# A walk-through of a designed minibinder against a DUF3892 domain-containing protein

The target is a DUF3892 domain-containing protein from Pedobacter, and the binder is a 91-residue minibinder. Whether each change strengthened, weakened or preserved binding was judged by computation, and the structures were modelled too; nothing here was measured.

Target sequence: MAFEVQIMCVNKTTKPDPHKRISSIGGEHKGKKWHISVETAIRGIEAGHWEFYTLVNDQKRYVEIAVSTQGNKYLATSDSADTLDLIGLENCTVHD

Starting binder sequence: MTRKERREIFSRMRALEGYDEFKSMITLLFQHYFEENGLKFEESYGGFTMDTYIKILKSLPEEQADELLSIVKDEADLFEEILRERRRRLQ

The two are predicted to dock like this:
Amino acid sequence: MAFEVQIMCVNKTTKPDPHKRISSIGGEHKGKKWHISVETAIRGIEAGHWEFYTLVNDQKRYVEIAVSTQGNKYLATSDSADTLDLIGLENCTVHD
Amino acid sequence: MTRKERREIFSRMRALEGYDEFKSMITLLFQHYFEENGLKFEESYGGFTMDTYIKILKSLPEEQADELLSIVKDEADLFEEILRERRRRLQ
Repeated sequence: MAFEVQIMCVNKTTKPDPHKRISSIGGEHKGKKWHISVETAIRGIEAGHWEFYTLVNDQKRYVEIAVSTQGNKYLATSDSADTLDLIGLENCTVHD
Repeated sequence: MTRKERREIFSRMRALEGYDEFKSMITLLFQHYFEENGLKFEESYGGFTMDTYIKILKSLPEEQADELLSIVKDEADLFEEILRERRRRLQ
């Protein structure tokens, strides 16, 4: 059972590789905050449990799983193979 | 689904209560299921706990409860596997 969830925030790492820059994603859906790791998000997308999108400047973009040249999975928007929409989101609250 | 199978899933949900990540997974799942089925999710009890979700599951008609429990089982299976992989990487 897949459904669409808006990513409204991310937490970031200090790693120089932009494909490893985002550690977790979060947001608020129907008045409830949520926050999961990128690993969990990817595994759930692959299992068909959910689908994510960003809404930046009124532009809805679906989130896809991309694979780096080193074979690491990461989240990217459908319009490009990079993480620009995601990196530009505000930080999530660490104490969720 | 058997009564034993239901109790086992409830036990697993309670065991995972300490993981904020799992609570997020279950919150999203229940919100989606209620939206898809035209059900209203009452907020009168405050925050989401596994006991609250178990109460909700027990209040649903058996067919809907079993459908949602099957999905909860899949989410628990997924998260438990992630936890096992994380533990192996820390060894």

In the starting model, two binder helices did most of the work. Helix 2 lay along the target's strands. Its Leu28 sat among target Phe3, Val5, His29 and Trp34, while Met25 touched target Thr40 and Trp50. Around this greasy center were polar contacts: binder Glu21 hydrogen-bonded to target Ser37 and Thr40, Gln31 to the backbone of target His29, and Glu35 formed a salt bridge with target Lys30. Helix 4 faced the target's helix, where charges dominated. Binder Arg86 and Arg89 paired with target Glu39, and binder Glu85 paired with target Arg43. Binder Phe48, in a loop, rested on target Lys32.

Each mutant below was built from the working design, meaning the best one so far, and compared with it. At first that was the starting binder.

1. The first mutant was L28F/R86I, and its predicted binding was far weaker. In the working design, binder Leu28 filled a greasy spot formed by target Phe3, Val5, His29 and Trp34, while binder Arg86 hydrogen-bonded to target Ser37 and paired with target Glu39. The mutant gave no trustworthy model of the interface. Isoleucine cannot carry Arg86's charge, which may have contributed, but the two swaps were not separated. The starting binder remained the working design.

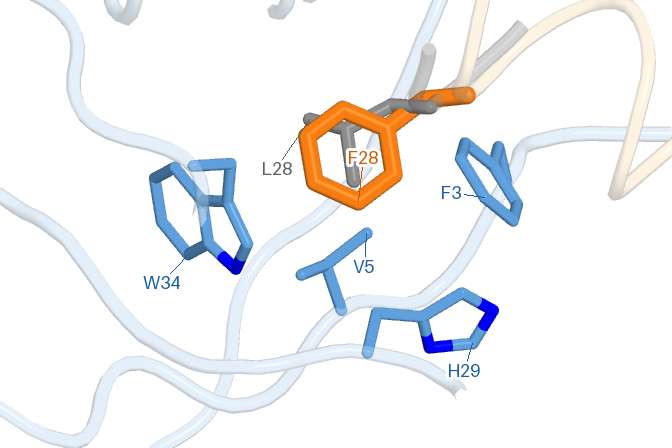
L28F on the binder, with target residues Phe3, Val5, His29 and Trp34; the old side chain is gray, the new one orange and the target's residues blue. These views use one predicted model apiece and draw its polar contacts as dashes; some don't hold up in repeat predictions, and the text doesn't count them.

2. Next came E85L, a single swap on helix 4, which was predicted to be severely damaging. Binder Glu85 had a salt bridge with target Arg43, although it also sat near the like-charged target Glu39. Leucine has no charge, so the likely cost was the pairing with Arg43. No dependable pose was found for the mutant, so its new contacts are unknown. The swap was dropped.

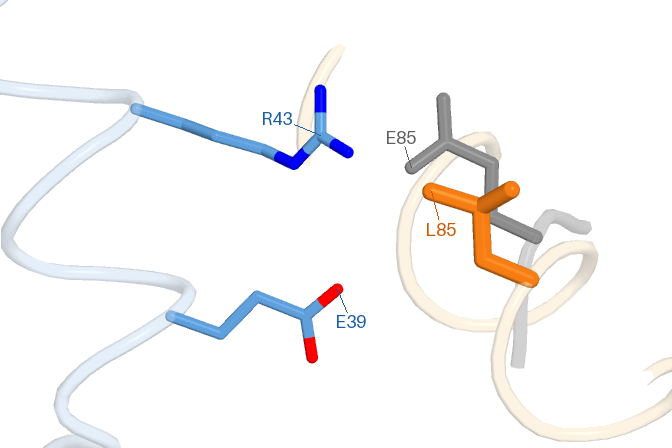
E85L on the binder, with target residues Glu39 and Arg43.

3. R86N, also on helix 4, was expected to reduce affinity sharply. Binder Arg86 had reached both target Ser37, through a hydrogen bond, and target Glu39, through a salt bridge. Asparagine is polar but shorter and neutral, so it probably could not replace the charge pairing. Again the modelled interface was too uncertain to read, and the working design stayed as it was.

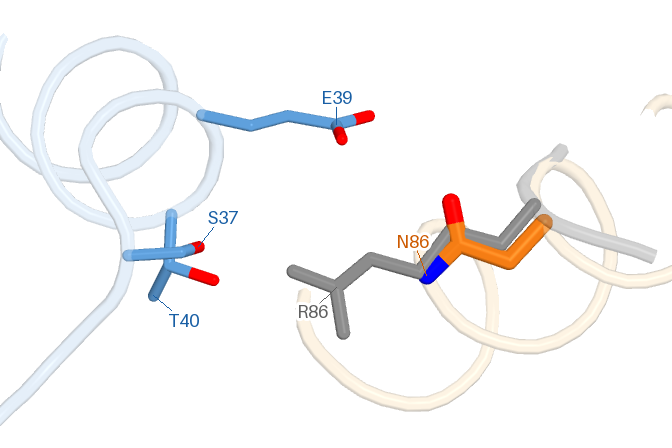
R86N on the binder, with target residues Ser37, Glu39 and Thr40.

4. E85Y put an aromatic ring where E85L had put an aliphatic chain, and predicted affinity was again much lower. Tyrosine can form hydrogen bonds, but at ordinary pH it lacks the negative charge that binder Glu85 offered target Arg43. That shared loss is a reasonable explanation for both mutants, though neither produced a reliable pose. Glu85 was kept.

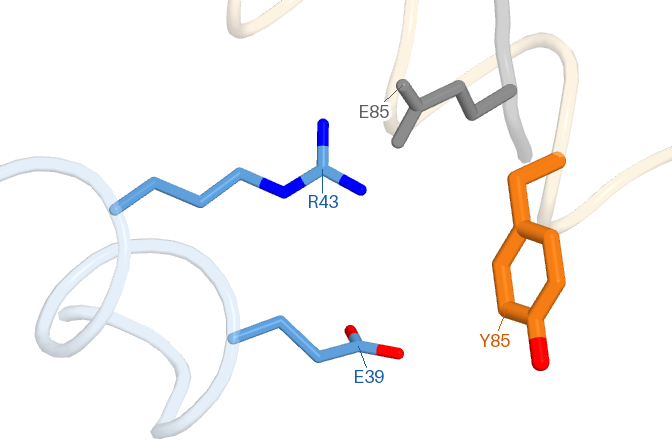
E85Y on the binder, with target residues Glu39 and Arg43.

5. E81R reversed a charge one helical turn before Glu85, and it was predicted to be damaging, though less drastically than the E85 swaps. Binder Glu81 had only a marginal contact with target Arg43. The new arginine sat near that same residue, placing two positive charges close together. Repulsion between them probably hurt. The working design did not change.

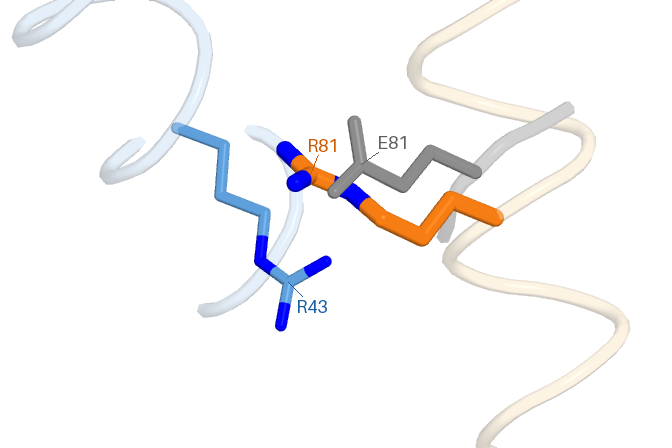
E81R on the binder, with target residue Arg43.

6. The E35D/R86A mutant joined a swap on helix 2 to one on helix 4, and its predicted binding was far weaker. Binder Glu35 had a salt bridge with target Lys30; aspartate keeps the charge on a shorter side chain. Alanine at 86 removes the charge that had paired with target Glu39, a loss in line with the R86N result. How much E35D added cannot be told, and the interface was not confidently modelled. Neither swap was carried forward.

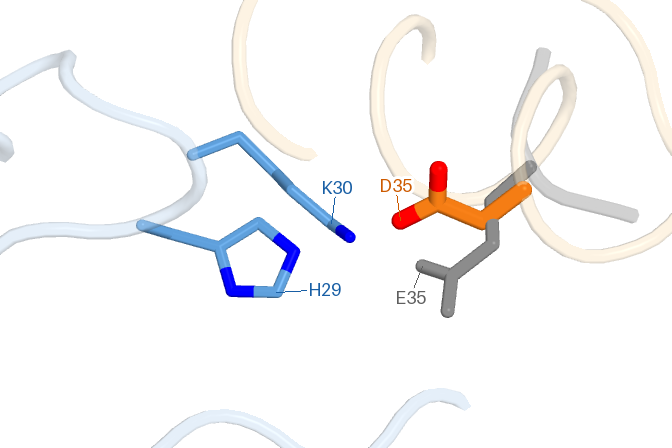
E35D on the binder, with target residues His29 and Lys30.

7. E81Y returned to the edge of helix 4 and was expected to hurt badly. Binder Glu81 had touched target Arg43 only lightly, so its direct contacts alone do not account for so large a drop. Losing a negative charge near Arg43 may be part of the answer, but the mutant had no reliable pose to check. Glu81 stayed.

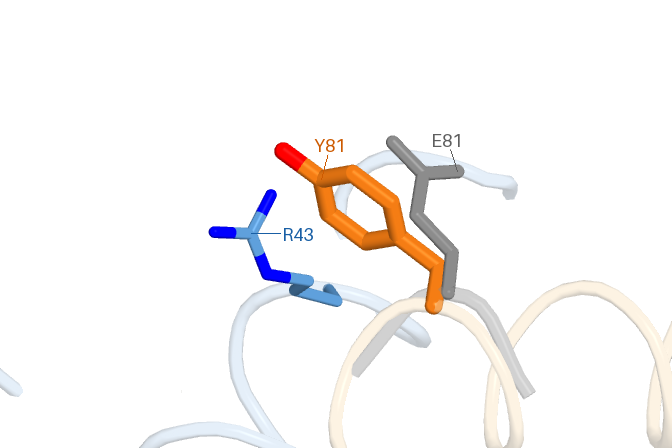
E81Y on the binder, with target residue Arg43.

8. L28F/F79L tested phenylalanine at 28 again, with a different partner, and predicted affinity was lower. Binder Phe28 kept target Phe3, Val5 and Trp34 and added Ile36, Trp50 and Phe52, but lost His29. Phe79 had made only a slight contact with target Thr40, and Leu79 made none that lasted. The binder also shifted: Glu21 lost its packing on target Ile36 and Thr40, and Ser24 lost Trp34. The bulkier ring may have forced that shift, though F79L could also have contributed. Both swaps were left out.

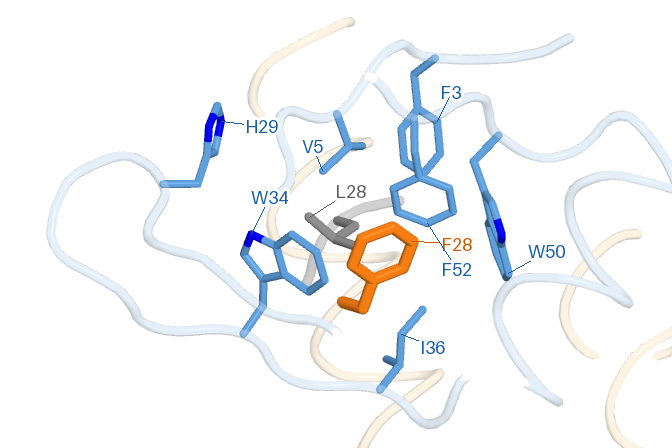
L28F on the binder, with target residues Phe3, Val5, His29, Trp34, Ile36, Trp50 and Phe52.

9. Q31T, on helix 2, was predicted to be strongly advantageous. Binder Gln31 had hydrogen-bonded to the backbone of target His29 and packed against His29, Lys30 and Lys32. Thr31 kept only the packing on His29 and Lys30. Elsewhere, Glu21 lost packing on target Thr40, and Glu75 lost a hydrogen bond to target His49. With fewer contacts in the model, the gain is not explained by them. Q31T was carried forward into the new working design.

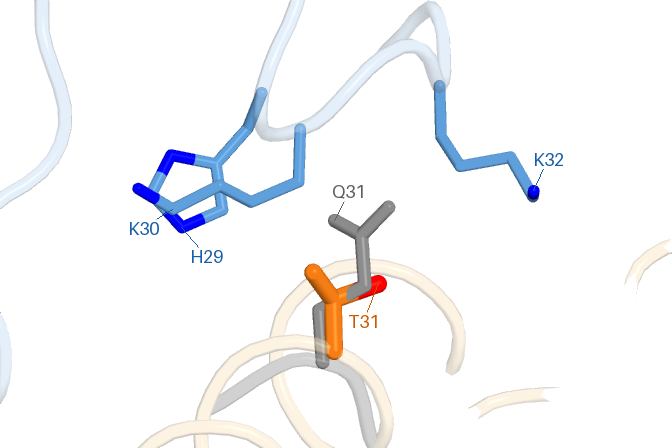
Q31T on the binder, with target residues His29, Lys30 and Lys32.

10. E21I/H32Q changed two more helix 2 positions, and predicted binding was much weaker. Binder Glu21 had hydrogen-bonded to target Ser37, both backbone and side chain, and to Thr40; His32 had rested on target Phe3. Isoleucine's side chain cannot form hydrogen bonds, a plausible part of the loss, but H32Q was changed too and no firm pose emerged. The working design kept Glu21 and His32.

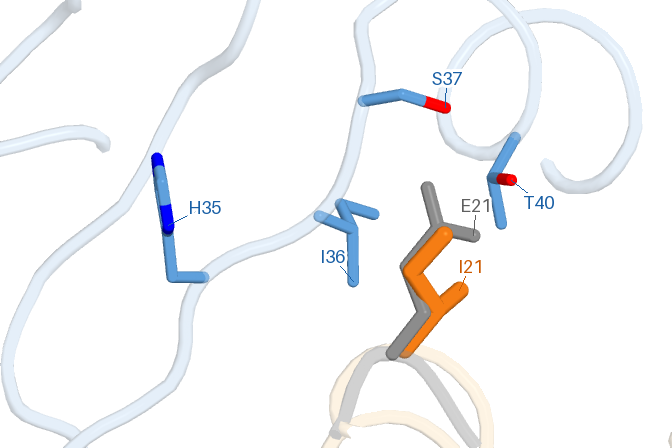
E21I on the binder, laid onto the earlier design's pose, with target residues His35, Ile36, Ser37 and Thr40.

11. E36R, near the end of helix 2, was expected to enhance affinity. Binder Glu36 had made no lasting contact with the target. Arg36 hydrogen-bonded to the backbone of target Met1 and Ala2 and packed on Met1 and Phe3. Nearby, Leu29 gained Phe3, and His32 gained Val5 and a hydrogen bond to the backbone of Glu4, while Leu28 gave up Phe3 and His29. The longer, hydrogen-bonding side chain probably helped by engaging the target's first residues. E36R joined Q31T in the working design.

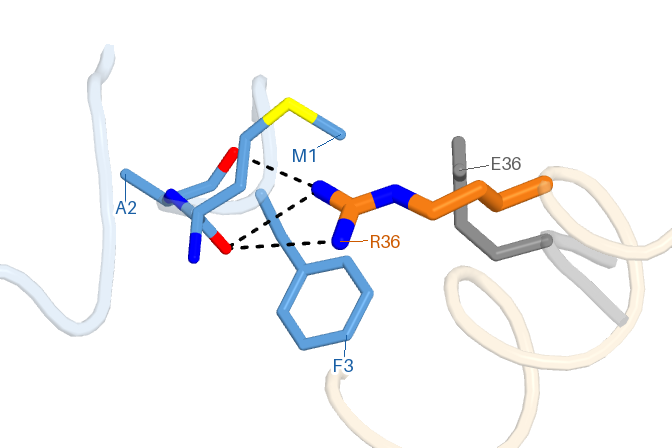
E36R on the binder, with target residues Met1, Ala2 and Phe3.

12. E21D/L28I was predicted to be damaging. Binder Asp21 kept the hydrogen bonds to target Ser37 and Thr40 and even added one to the Ser37 backbone, so the contacts at 21 do not explain the drop. Ile28 kept target Trp34 but lost Val5. His32 lost both Val5 and its hydrogen bond to the Glu4 backbone, and Tyr33 lost Phe3. Weaker packing on this greasy edge may be to blame, but the two swaps cannot be told apart. Neither was kept.

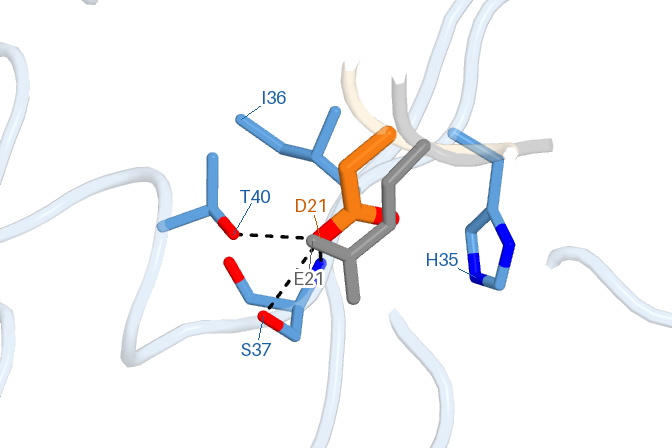
E21D on the binder, with target residues His35, Ile36, Ser37 and Thr40.

13. With E21S/E75S, predicted affinity was lower. Binder Ser21 held the Ser37 backbone and packed on target Ile36 and Thr40, but lost the hydrogen bonds to the side chains of Ser37 and Thr40. Ser75 retained only a faint touch on target His49, where Glu75 had hydrogen-bonded to His49 and packed on it and Trp50. Leu28 regained Phe3 and His29, yet His32 lost several contacts. Serine's small size probably limited its reach at one or both positions. The working design was unchanged.

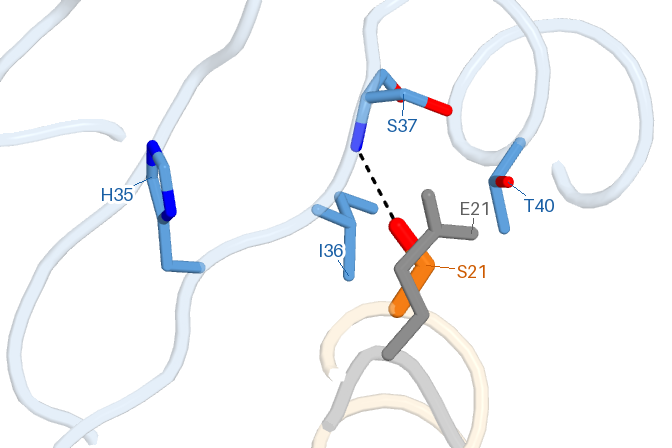
E21S on the binder, with target residues His35, Ile36, Ser37 and Thr40.

14. Y33F removed a single hydroxyl group from helix 2 and was expected to hurt. Binder Tyr33 had packed on target Phe3, whereas Phe33 made no stable contact. Around it, Arg36 lost packing on Phe3 and its hydrogen bond to the Ala2 backbone, and Ile71 also lost Phe3. The ring itself was retained, so the missing polar group presumably mattered, but the contacts do not show how. Tyr33 stayed.

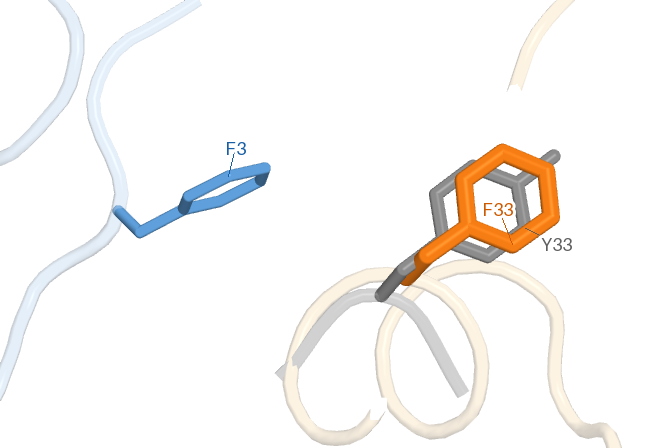
Y33F on the binder, with target residue Phe3.

15. L28I/Y45K was predicted to be advantageous. Binder Ile28 kept target Val5 and Trp34 and gained Trp50. Position 45, in a loop, had no lasting target contact before or after, while neighboring Ser44 gained a hydrogen bond to target Lys32. There were losses too: His32's bond to the Glu4 backbone, Ile71's packing on Phe3 and Glu75's bond to His49. The extra packing on Trp50 may have helped, but L28I had also appeared in the weaker E21D/L28I mutant, so credit remains shared. Both swaps entered the working design.

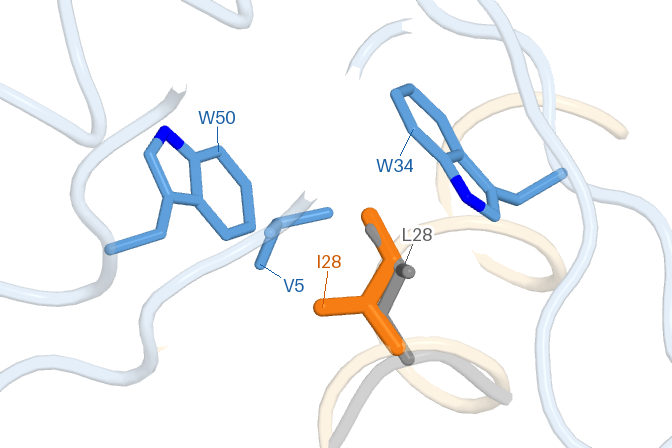
L28I on the binder, with target residues Val5, Trp34 and Trp50.

16. E42R, a charge reversal in the same loop, was predicted to be tolerated, with binding about the same. Binder Glu42 had only grazed target Lys30 and Lys32, and Arg42 only grazed Lys32. Arg36 lost its hydrogen bond to the Met1 backbone. With so little contact at 42 either way, a small effect is unsurprising. As there was no clear gain, E42R was not adopted.

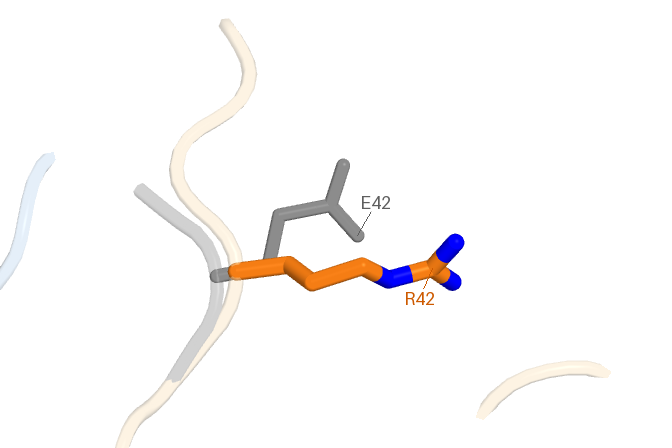
E42R on the binder, with no target residue close enough to be drawn.

The overall best design was therefore the mutant from paragraph 15, carrying L28I/Q31T/E36R/Y45K. Its predicted binding was much stronger than the starting binder's, and its interface was modelled with confidence.

Final binder sequence: MTRKERREIFSRMRALEGYDEFKSMITILFTHYFERNGLKFEESKGGFTMDTYIKILKSLPEEQADELLSIVKDEADLFEEILRERRRRLQ

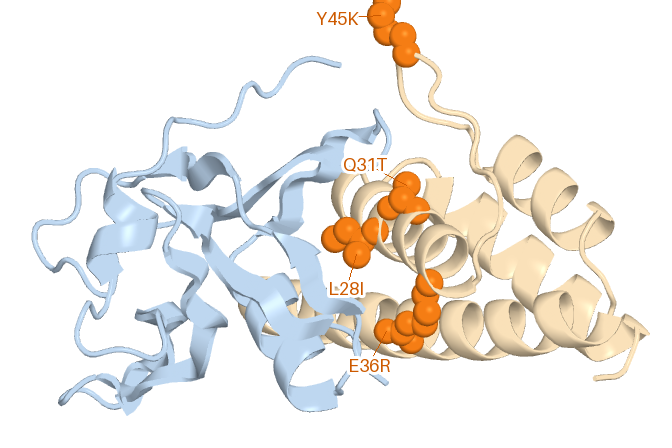
The whole final complex, target in pale blue and binder in pale orange, with the side chains that differ from the start shown as orange spheres.

**What this target wants from a binder**The predictions favor charge matching against the target's helix. Arginine at binder position 86 faces target Glu39 and Ser37, and asparagine there was severely damaging by itself; isoleucine and alanine appeared only in losing pairs. Glutamate at 85 suits target Arg43, and neutral replacements, greasy or aromatic, were predicted to fail. Position 81 also favors glutamate, which forms a salt bridge with Arg43 in the final model. Avoid positive or neutral side chains there.

Against the strands, the predictions favor a medium-sized greasy side chain at 28, over target Val5, Trp34 and Trp50. Isoleucine sits there in the best design, though its separate effect is unknown, and phenylalanine was tried only in losing pairs. Tyrosine at 33, beside target Phe3, was preferred to phenylalanine. Threonine at 31 was strongly favored over glutamine, for reasons the contacts do not reveal. At 36, arginine can engage the target's first residues, which glutamate did not.

Other lessons are less certain. Glutamate at 21, facing Ser37 and Thr40, looks worth keeping, but every replacement came with a second swap. The same caution applies to His32, Glu35 and Glu75. The loop at 42 appears permissive, and lysine at 45 was accepted alongside L28I without touching the target.